The target is nucleoside 2-deoxyribosyltransferase, and the binder is a nanobody; each chain is numbered straight through from its first residue.

Target sequence: MMKFFVSGKVGVEGDVRAAMKALRAAGHEITFDWTTIDHLRPYDENAAASREAAVKESRGVKDADVLIVLSHDRGVGMYVELGIAIGSGVPVRVVTNVESRTMFFHHPLVKKVDSLEEILKEFEK

Starting nanobody, the first parent: EVQLVESGGGTVQPGGSLRLSCEVSGTDLIILRGGWDRQAPGKQRELVATIFPGSSTNYADSVKGRFAISRDKDKNTVYLEMNNLKPEDTAVYYCDVKLLNLITGKWSDSWGQGTQVTVSS

Nothing here has been tested at the bench: the structures and the outcomes alike are computed, so every effect on binding is a prediction.

Step one takes two changes together in CDR2, G54L/S56Y. In the parent, G54 pairs backbone to backbone with the target's A64 and makes a further backbone hydrogen bond to D65, while S56 hydrogen-bonds to D65. Does G54L/S56Y cost us anything in binding to the target?

Prediction: Yes, and heavily; binding is largely lost. The model finds no reliable placement for either new side chain. A likely reason is size: two bulky residues replace two tiny ones where the chains run close. The pair cannot tell us which one matters more. The parent stays as it is.

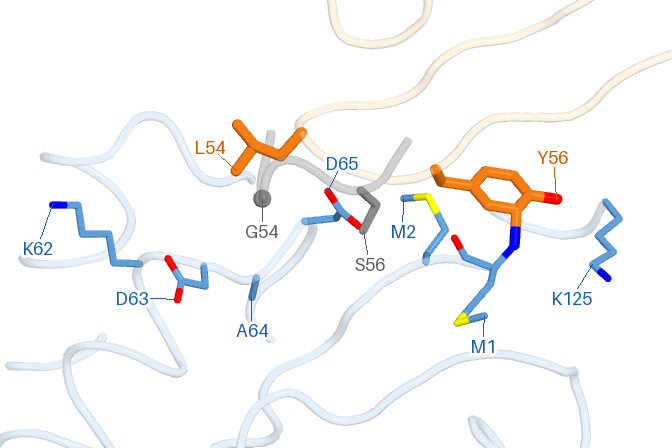
Close-up of G54L/S56Y near target residues A64, D65 and K125, with the old side chains gray, the new ones orange and the target's residues blue. In every panel, a dashed line is a polar contact in that particular model; the text goes by what most predictions agree on, which may be fewer bonds.

Step two pairs I30L in CDR1 with P53W in CDR2. I30 rests against the target's G89 and L109; P53 sits against D65 and P91. Could you give me your verdict on I30L/P53W: a help, a hindrance, or neither for binding the target?

Prediction: A hindrance, and a large one. Again the model offers no dependable position for the new residues. I30L is a mild swap between greasy side chains of equal size, so the bulk of tryptophan is the more natural suspect, but the pair leaves that open. The parent is unchanged.

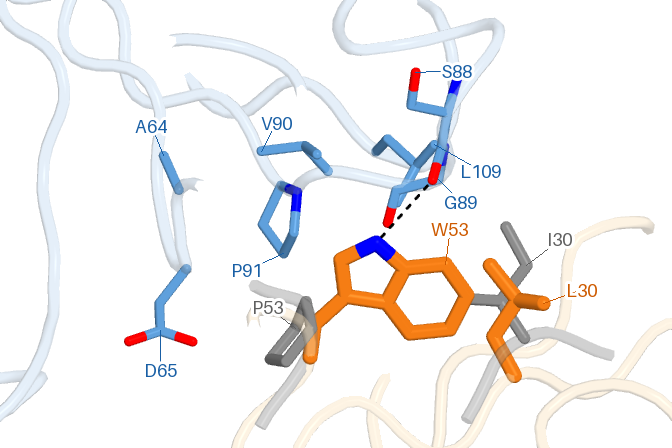
Close-up of I30L/P53W near target residues D65, G89, P91 and L109.

Step three returns to position 53 alone, with P53A. The parent's proline still lies against D65 and P91 of the target. Following P53A, how does the binder compare with the parent in its binding to the target?

Prediction: It binds comparably, so the parent is kept. A53 holds the same two neighbors, which probably explains the small effect. Nearby, S55 gains a hydrogen bond to K3 and a backbone pairing with D63, and the S56 side chain gains a hydrogen bond to the backbone of K3, yet these bring no predicted advantage.

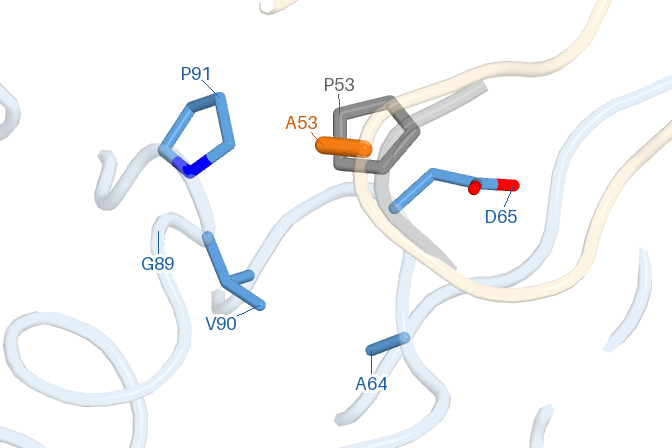
Close-up of P53A near target residues D65 and P91.

Step four joins F52W in CDR2 to W107F in CDR3. F52 covers the target's M2, and W107 only grazes R93 and E122. Does F52W/W107F cost us anything in binding to the target?

Prediction: No cost; binding holds, with no gain either, and the parent stays. W52 reaches further, touching M2, D65, F123 and K125, and G54 adds a backbone hydrogen bond to K3. F107 grazes the same two residues as before. The contacts alone do not say why the wider reach at 52 earns nothing.

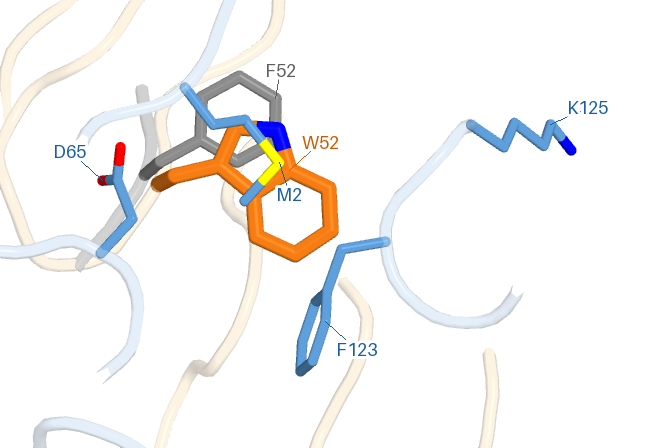
Close-up of F52W near target residues M2, D65, F123 and K125.

Step five changes only position 107 in CDR3, this time W107Y. The parent's tryptophan still makes no more than glancing contact with R93 and E122. What is your verdict on W107Y: a help, a hindrance, or neither for binding the target?

Prediction: A help, plainly so. Y107 hydrogen-bonds to R93 and lies against K111. Tyrosine is aromatic like tryptophan and phenylalanine but carries a hydroxyl, and that polar group probably suits this charged patch. One awkward note: the binder's R33 now sits close to K125, positive beside positive. W107Y is carried forward into the new parent.

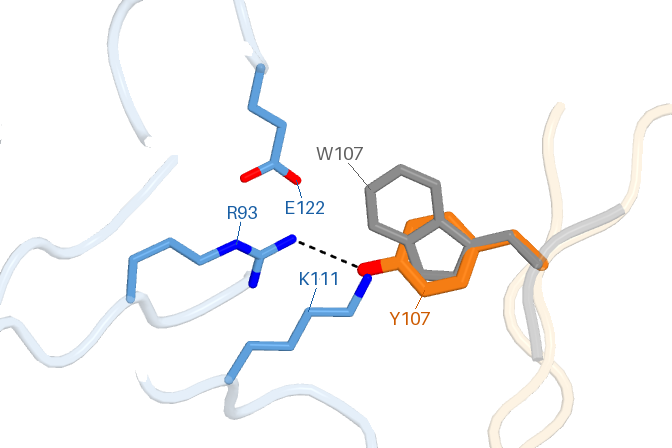
Close-up of W107Y near target residues R93, K111 and E122.

Step six makes two CDR2 changes, F52Y/G54H. In the new parent F52 covers M2 and D65, and G54 keeps its backbone hydrogen bonds to A64 and D65. Following F52Y/G54H, how does the binder compare with the parent in its binding to the target?

Prediction: It binds far worse, and the parent is retained. Neither new residue settles into a trustworthy position. Tyrosine differs from phenylalanine by one hydroxyl, whereas histidine puts a whole ring where glycine has no side chain, so crowding at 54 is a fair inference, though not an isolated one.

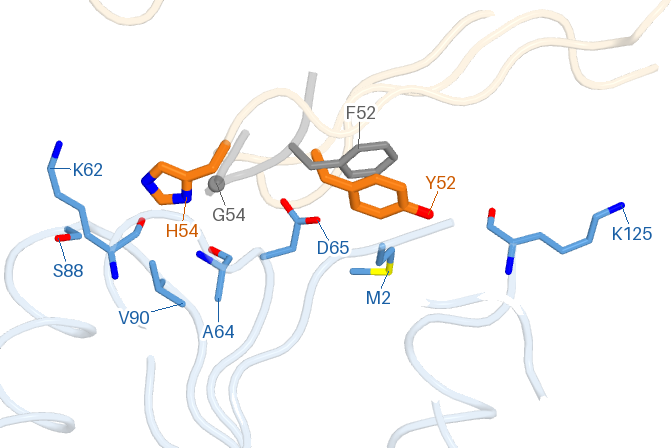
Close-up of F52Y/G54H near target residues M2, A64 and D65.

Step seven is a single change, S56K in CDR2. The parent's serine hydrogen-bonds to the target's D65. Does S56K cost us anything in binding to the target?

Prediction: Yes, a great deal of binding is lost, so the parent stands. On charge alone, lysine opposite an aspartate looks attractive, yet the model cannot place K56 with any confidence. The likely reading is that the long side chain does not fit where a small serine does.

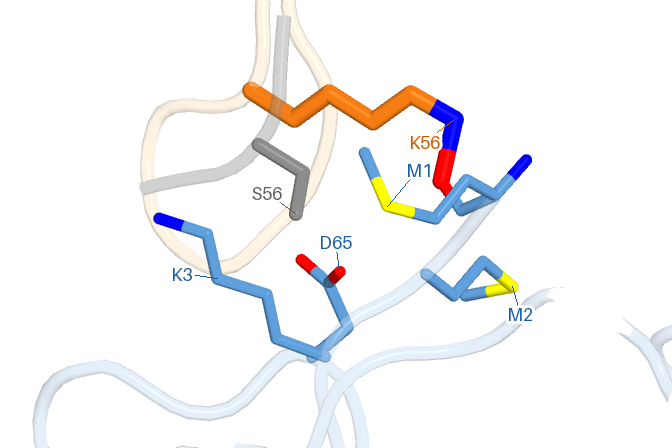
Close-up of S56K near target residues M2, K3 and D65.

Step eight tries F52A/S56I, still in CDR2. F52 lies over M2 and D65, and S56 holds its hydrogen bond to D65. Would you call F52A/S56I a help, a hindrance, or neither for binding the target?

Prediction: A severe hindrance, and the parent is kept. No reliable arrangement emerges for A52 or I56. Alanine gives up the aromatic surface, and isoleucine cannot replace serine's hydrogen bond; either loss could contribute, and the pair does not separate them.

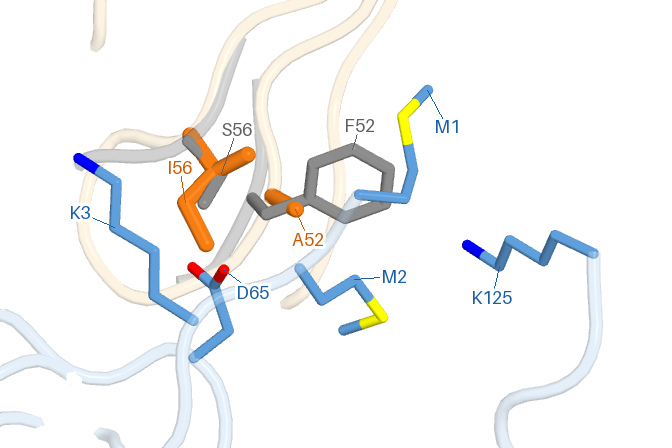
Close-up of F52A/S56I, laid onto the parent's pose, near target residues M2, D65 and K125.

Step nine combines R33Y in CDR1 with S55G in CDR2. R33 is the arginine facing K125, like charge to like; S55 hydrogen-bonds to K3 and pairs through its backbone with D63. Following R33Y/S55G, how does the binder compare with the parent in its binding to the target?

Prediction: It binds better, and both changes go into the new parent. Y33 now lies against F123 and K125, while G55 does little more than brush D65. Swapping a repelled positive charge for an aromatic ring plausibly outweighs what S55 gives up, but the two changes are never tried apart.

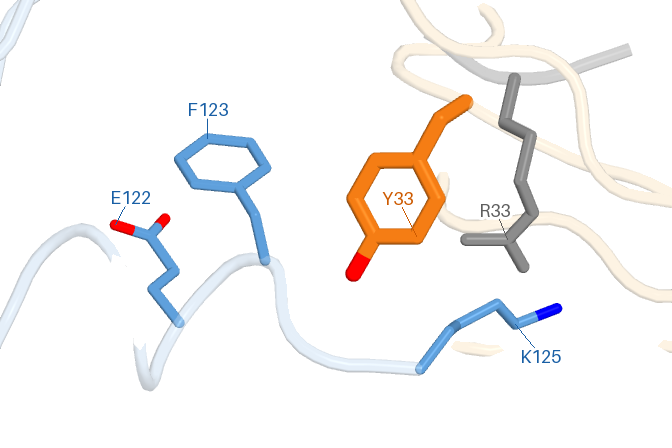
Close-up of R33Y near target residues E122, F123 and K125.

Step ten trims two greasy residues, L32I in CDR1 and L100V in CDR3. L32 sits against P91; L100 covers P108 and L109. Does L32I/L100V cost us anything in binding to the target?

Prediction: No, it gains binding, and both changes are carried forward. I32 turns up against F123 instead of P91, and V100 keeps P108 but gives up L109. Elsewhere the framework residue L47 meets K125, and the Y107 side chain gains a hydrogen bond to the backbone of P108. These extra contacts may account for the gain, but the credit cannot be divided between the two changes.

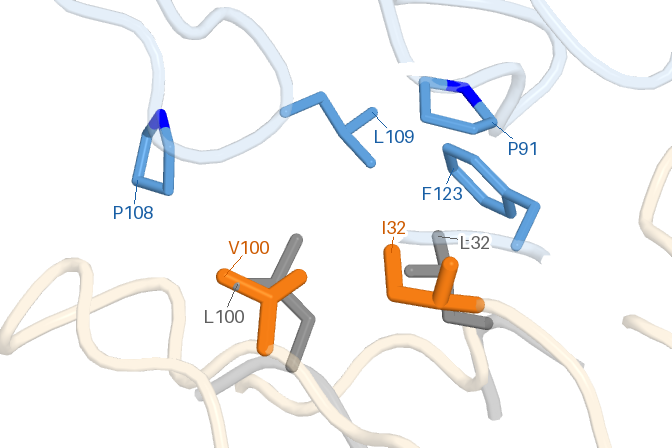
Close-up of L32I/L100V near target residues P91, P108, L109 and F123.

Step eleven puts T50D beside F52L, both in CDR2. In the current parent T50 rests on K125, and F52 spans M2, D65 and K125. What is your verdict on T50D/F52L: a help, a hindrance, or neither for binding the target?

Prediction: A hindrance, and a large one; the parent remains. L52 keeps M2 and D65 but loses K125, and D50 scarcely meets K125 despite its opposite charge. I32 swings back to P91, and both it and Y33 let go of F123. Leucine offers no aromatic face, which may matter here, but the pair hides each change's share.

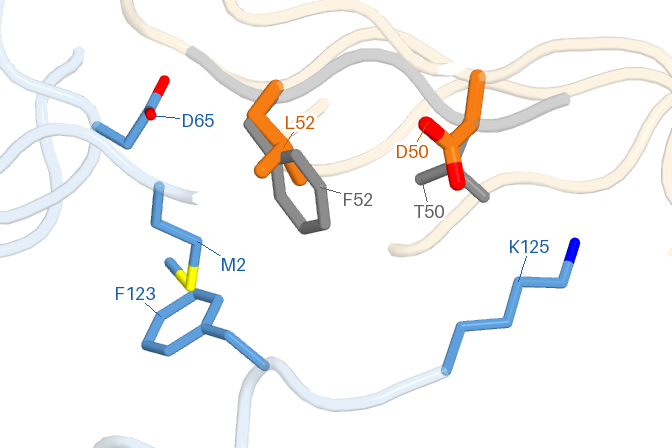
Close-up of T50D/F52L near target residues M2, D65, F123 and K125.

Step twelve is K98R, in CDR3. The parent's K98 has no lasting contact with the target. Following K98R, how does the binder compare with the parent in its binding to the target?

Prediction: It binds comparably, and the parent is kept. R98 comes near K111, but both are positive, so there is no obvious attraction to gain.

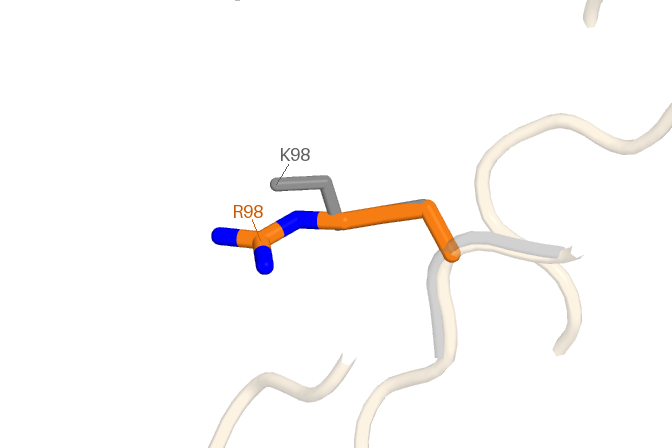
Close-up of K98R, with no target residue near enough to be drawn.

Step thirteen is K106E, also in CDR3, where the parent's lysine again makes no steady contact. Does K106E cost us anything in binding to the target?

Prediction: No cost; binding holds, and the parent stays. E106 touches nothing lasting either, so even a full reversal of charge has little nearby to act on.

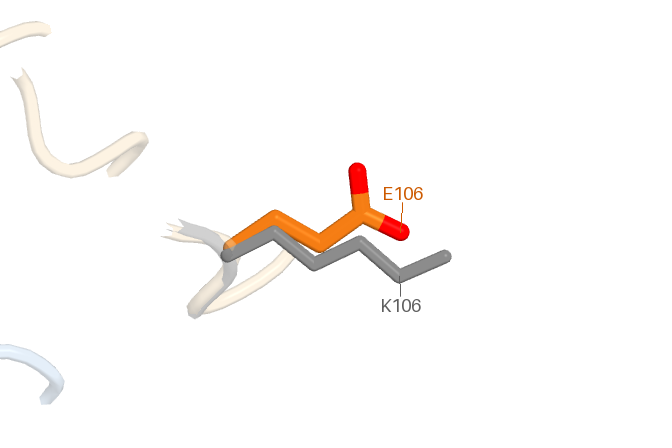
Close-up of K106E, with no target residue near enough to be drawn.

Step fourteen comes back to position 56 with S56Y on its own. The serine is still hydrogen-bonded to D65. Is S56Y a help, a hindrance, or neither for binding the target?

Prediction: A hindrance, and a strong one, so the parent holds. Y56 finds new company in M1 and M2, but the bond to D65 goes, and so does G54's backbone pairing with A64. The larger side chain probably disturbs its neighborhood more than its new greasy contacts repay.

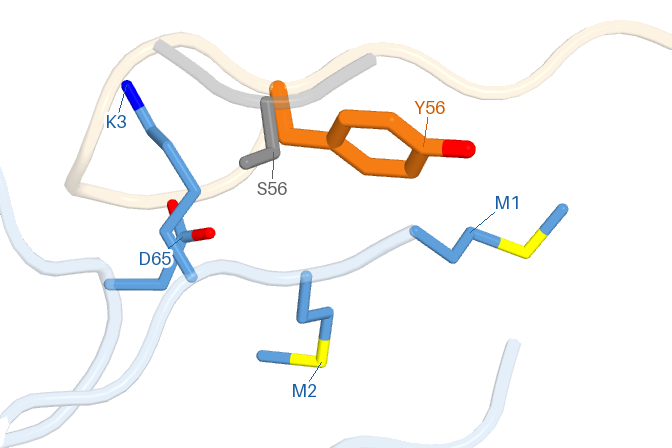
Close-up of S56Y near target residues M1, M2, K3 and D65.

Step fifteen isolates position 52 with F52V. The phenylalanine covers M2, D65 and K125. Following F52V, how does the binder compare with the parent in its binding to the target?

Prediction: It binds far worse, and the parent is unchanged. V52 has no dependable position in the model. Valine is smaller and has no ring, so it probably cannot cover the same surface.

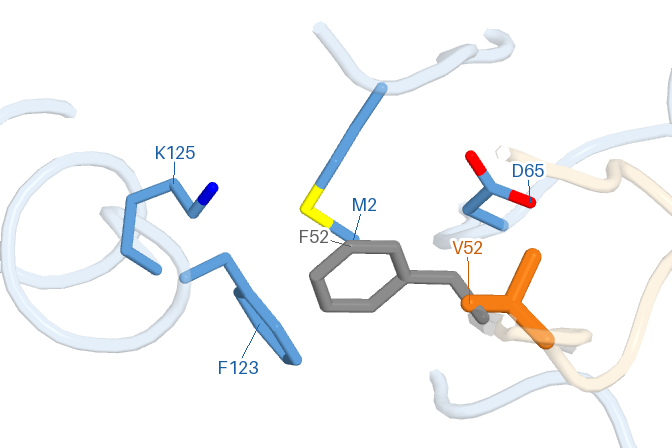
Close-up of F52V near target residues M2, D65, F123 and K125.

Step sixteen pairs K98R with N101D in CDR3. K98 lacks steady contact, and N101 just skims P108. Does K98R/N101D cost us anything in binding to the target?

Prediction: No cost; binding holds, and the parent is kept. R98 again nears K111, like charge to like, and D101 skims P108 just as N101 does. With so little contact on either side of the change, a small effect is unsurprising.

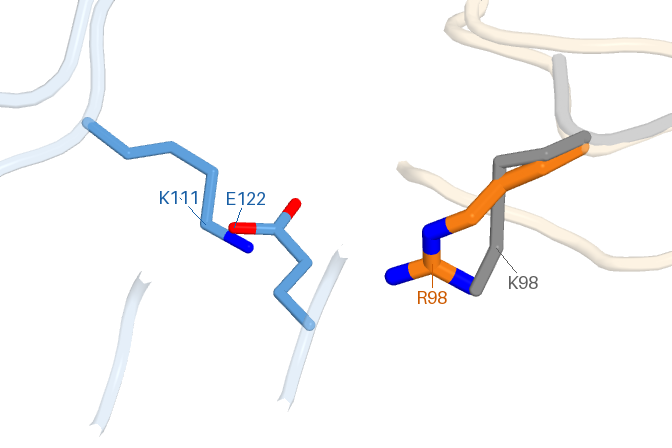
Close-up of K98R near target residues K111 and E122.

Step seventeen joins K98R to K106E, two CDR3 positions without lasting contacts in the parent. Is K98R/K106E a help, a hindrance, or neither for binding the target?

Prediction: Neither, really, and the parent stays. R98 approaches K111 as before, and E106 still meets nothing steadily. Both positions probably lie too far out to matter much.

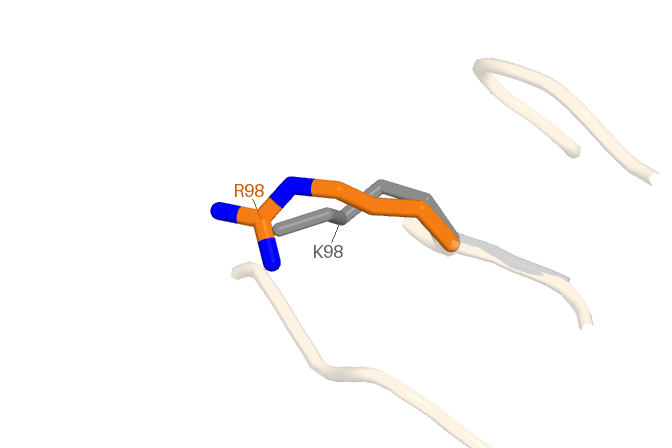
Close-up of K98R, the change shown from K98R/K106E, with no target residue near enough to be drawn.

Step eighteen sets G54Y beside N58Q in CDR2. G54 now makes backbone hydrogen bonds to K3, A64 and D65, while N58 just reaches K125. Following G54Y/N58Q, how does the binder compare with the parent in its binding to the target?

Prediction: It binds far worse, and the parent is retained. Neither Y54 nor Q58 gains a credible position. A large ring in place of glycine is the likelier problem, though N58Q is not tested alone.

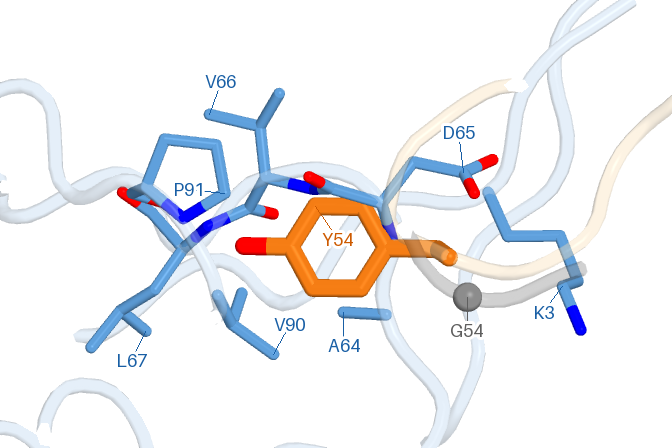
Close-up of G54Y, laid onto the parent's pose, near target residues K3, A64, D65 and P91.

So which design stands at the end? It is the parent carrying W107Y, R33Y/S55G and L32I/L100V, predicted to bind far better than the starting nanobody.

Final design: EVQLVESGGGTVQPGGSLRLSCEVSGTDLIIIYGGWDRQAPGKQRELVATIFPGGSTNYADSVKGRFAISRDKDKNTVYLEMNNLKPEDTAVYYCDVKLVNLITGKYSDSWGQGTQVTVSS

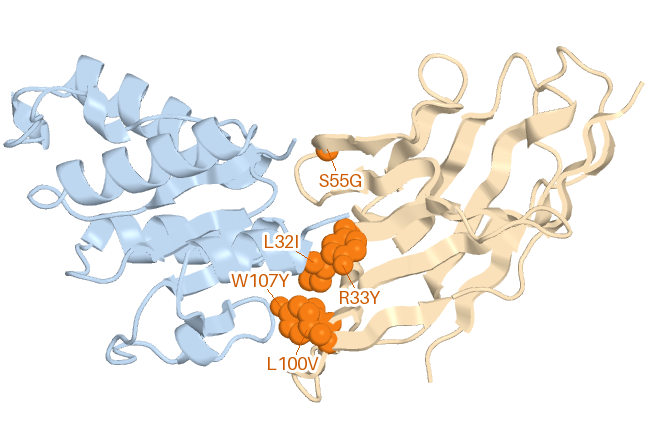
The whole final complex, with the target pale blue, the binder pale orange and the side chains that differ from the start shown as orange spheres.

What, then, does this target want from a binder? The predictions favor a compact CDR2 against K3, A64 and D65. Position 56 wants a small serine that can hydrogen-bond to D65: lysine and tyrosine each fail alone. Position 54 seems to want glycine, since every larger residue tried there goes with a heavy loss, though always alongside another change. Position 52 wants a broad aromatic: valine fails alone, alanine and leucine fail in company, and tryptophan is tolerated in company. Position 53 accepts proline or alanine; tryptophan there is doubtful.

Around F123 and K125, the predictions favor an aromatic at 33 rather than a positive charge, and isoleucine at 32, both with the doubt that belongs to paired changes. In CDR3, tyrosine at 107 is the clearest single gain, hydrogen-bonding to R93 and resting on K111, while small greasy residues such as V100 and L102 cover P108. Positions 98 and 106 barely respond to the changes tried, so effort is better spent elsewhere. Above all, avoid bulk at 56, and probably at 54, and avoid stripping the ring from 52.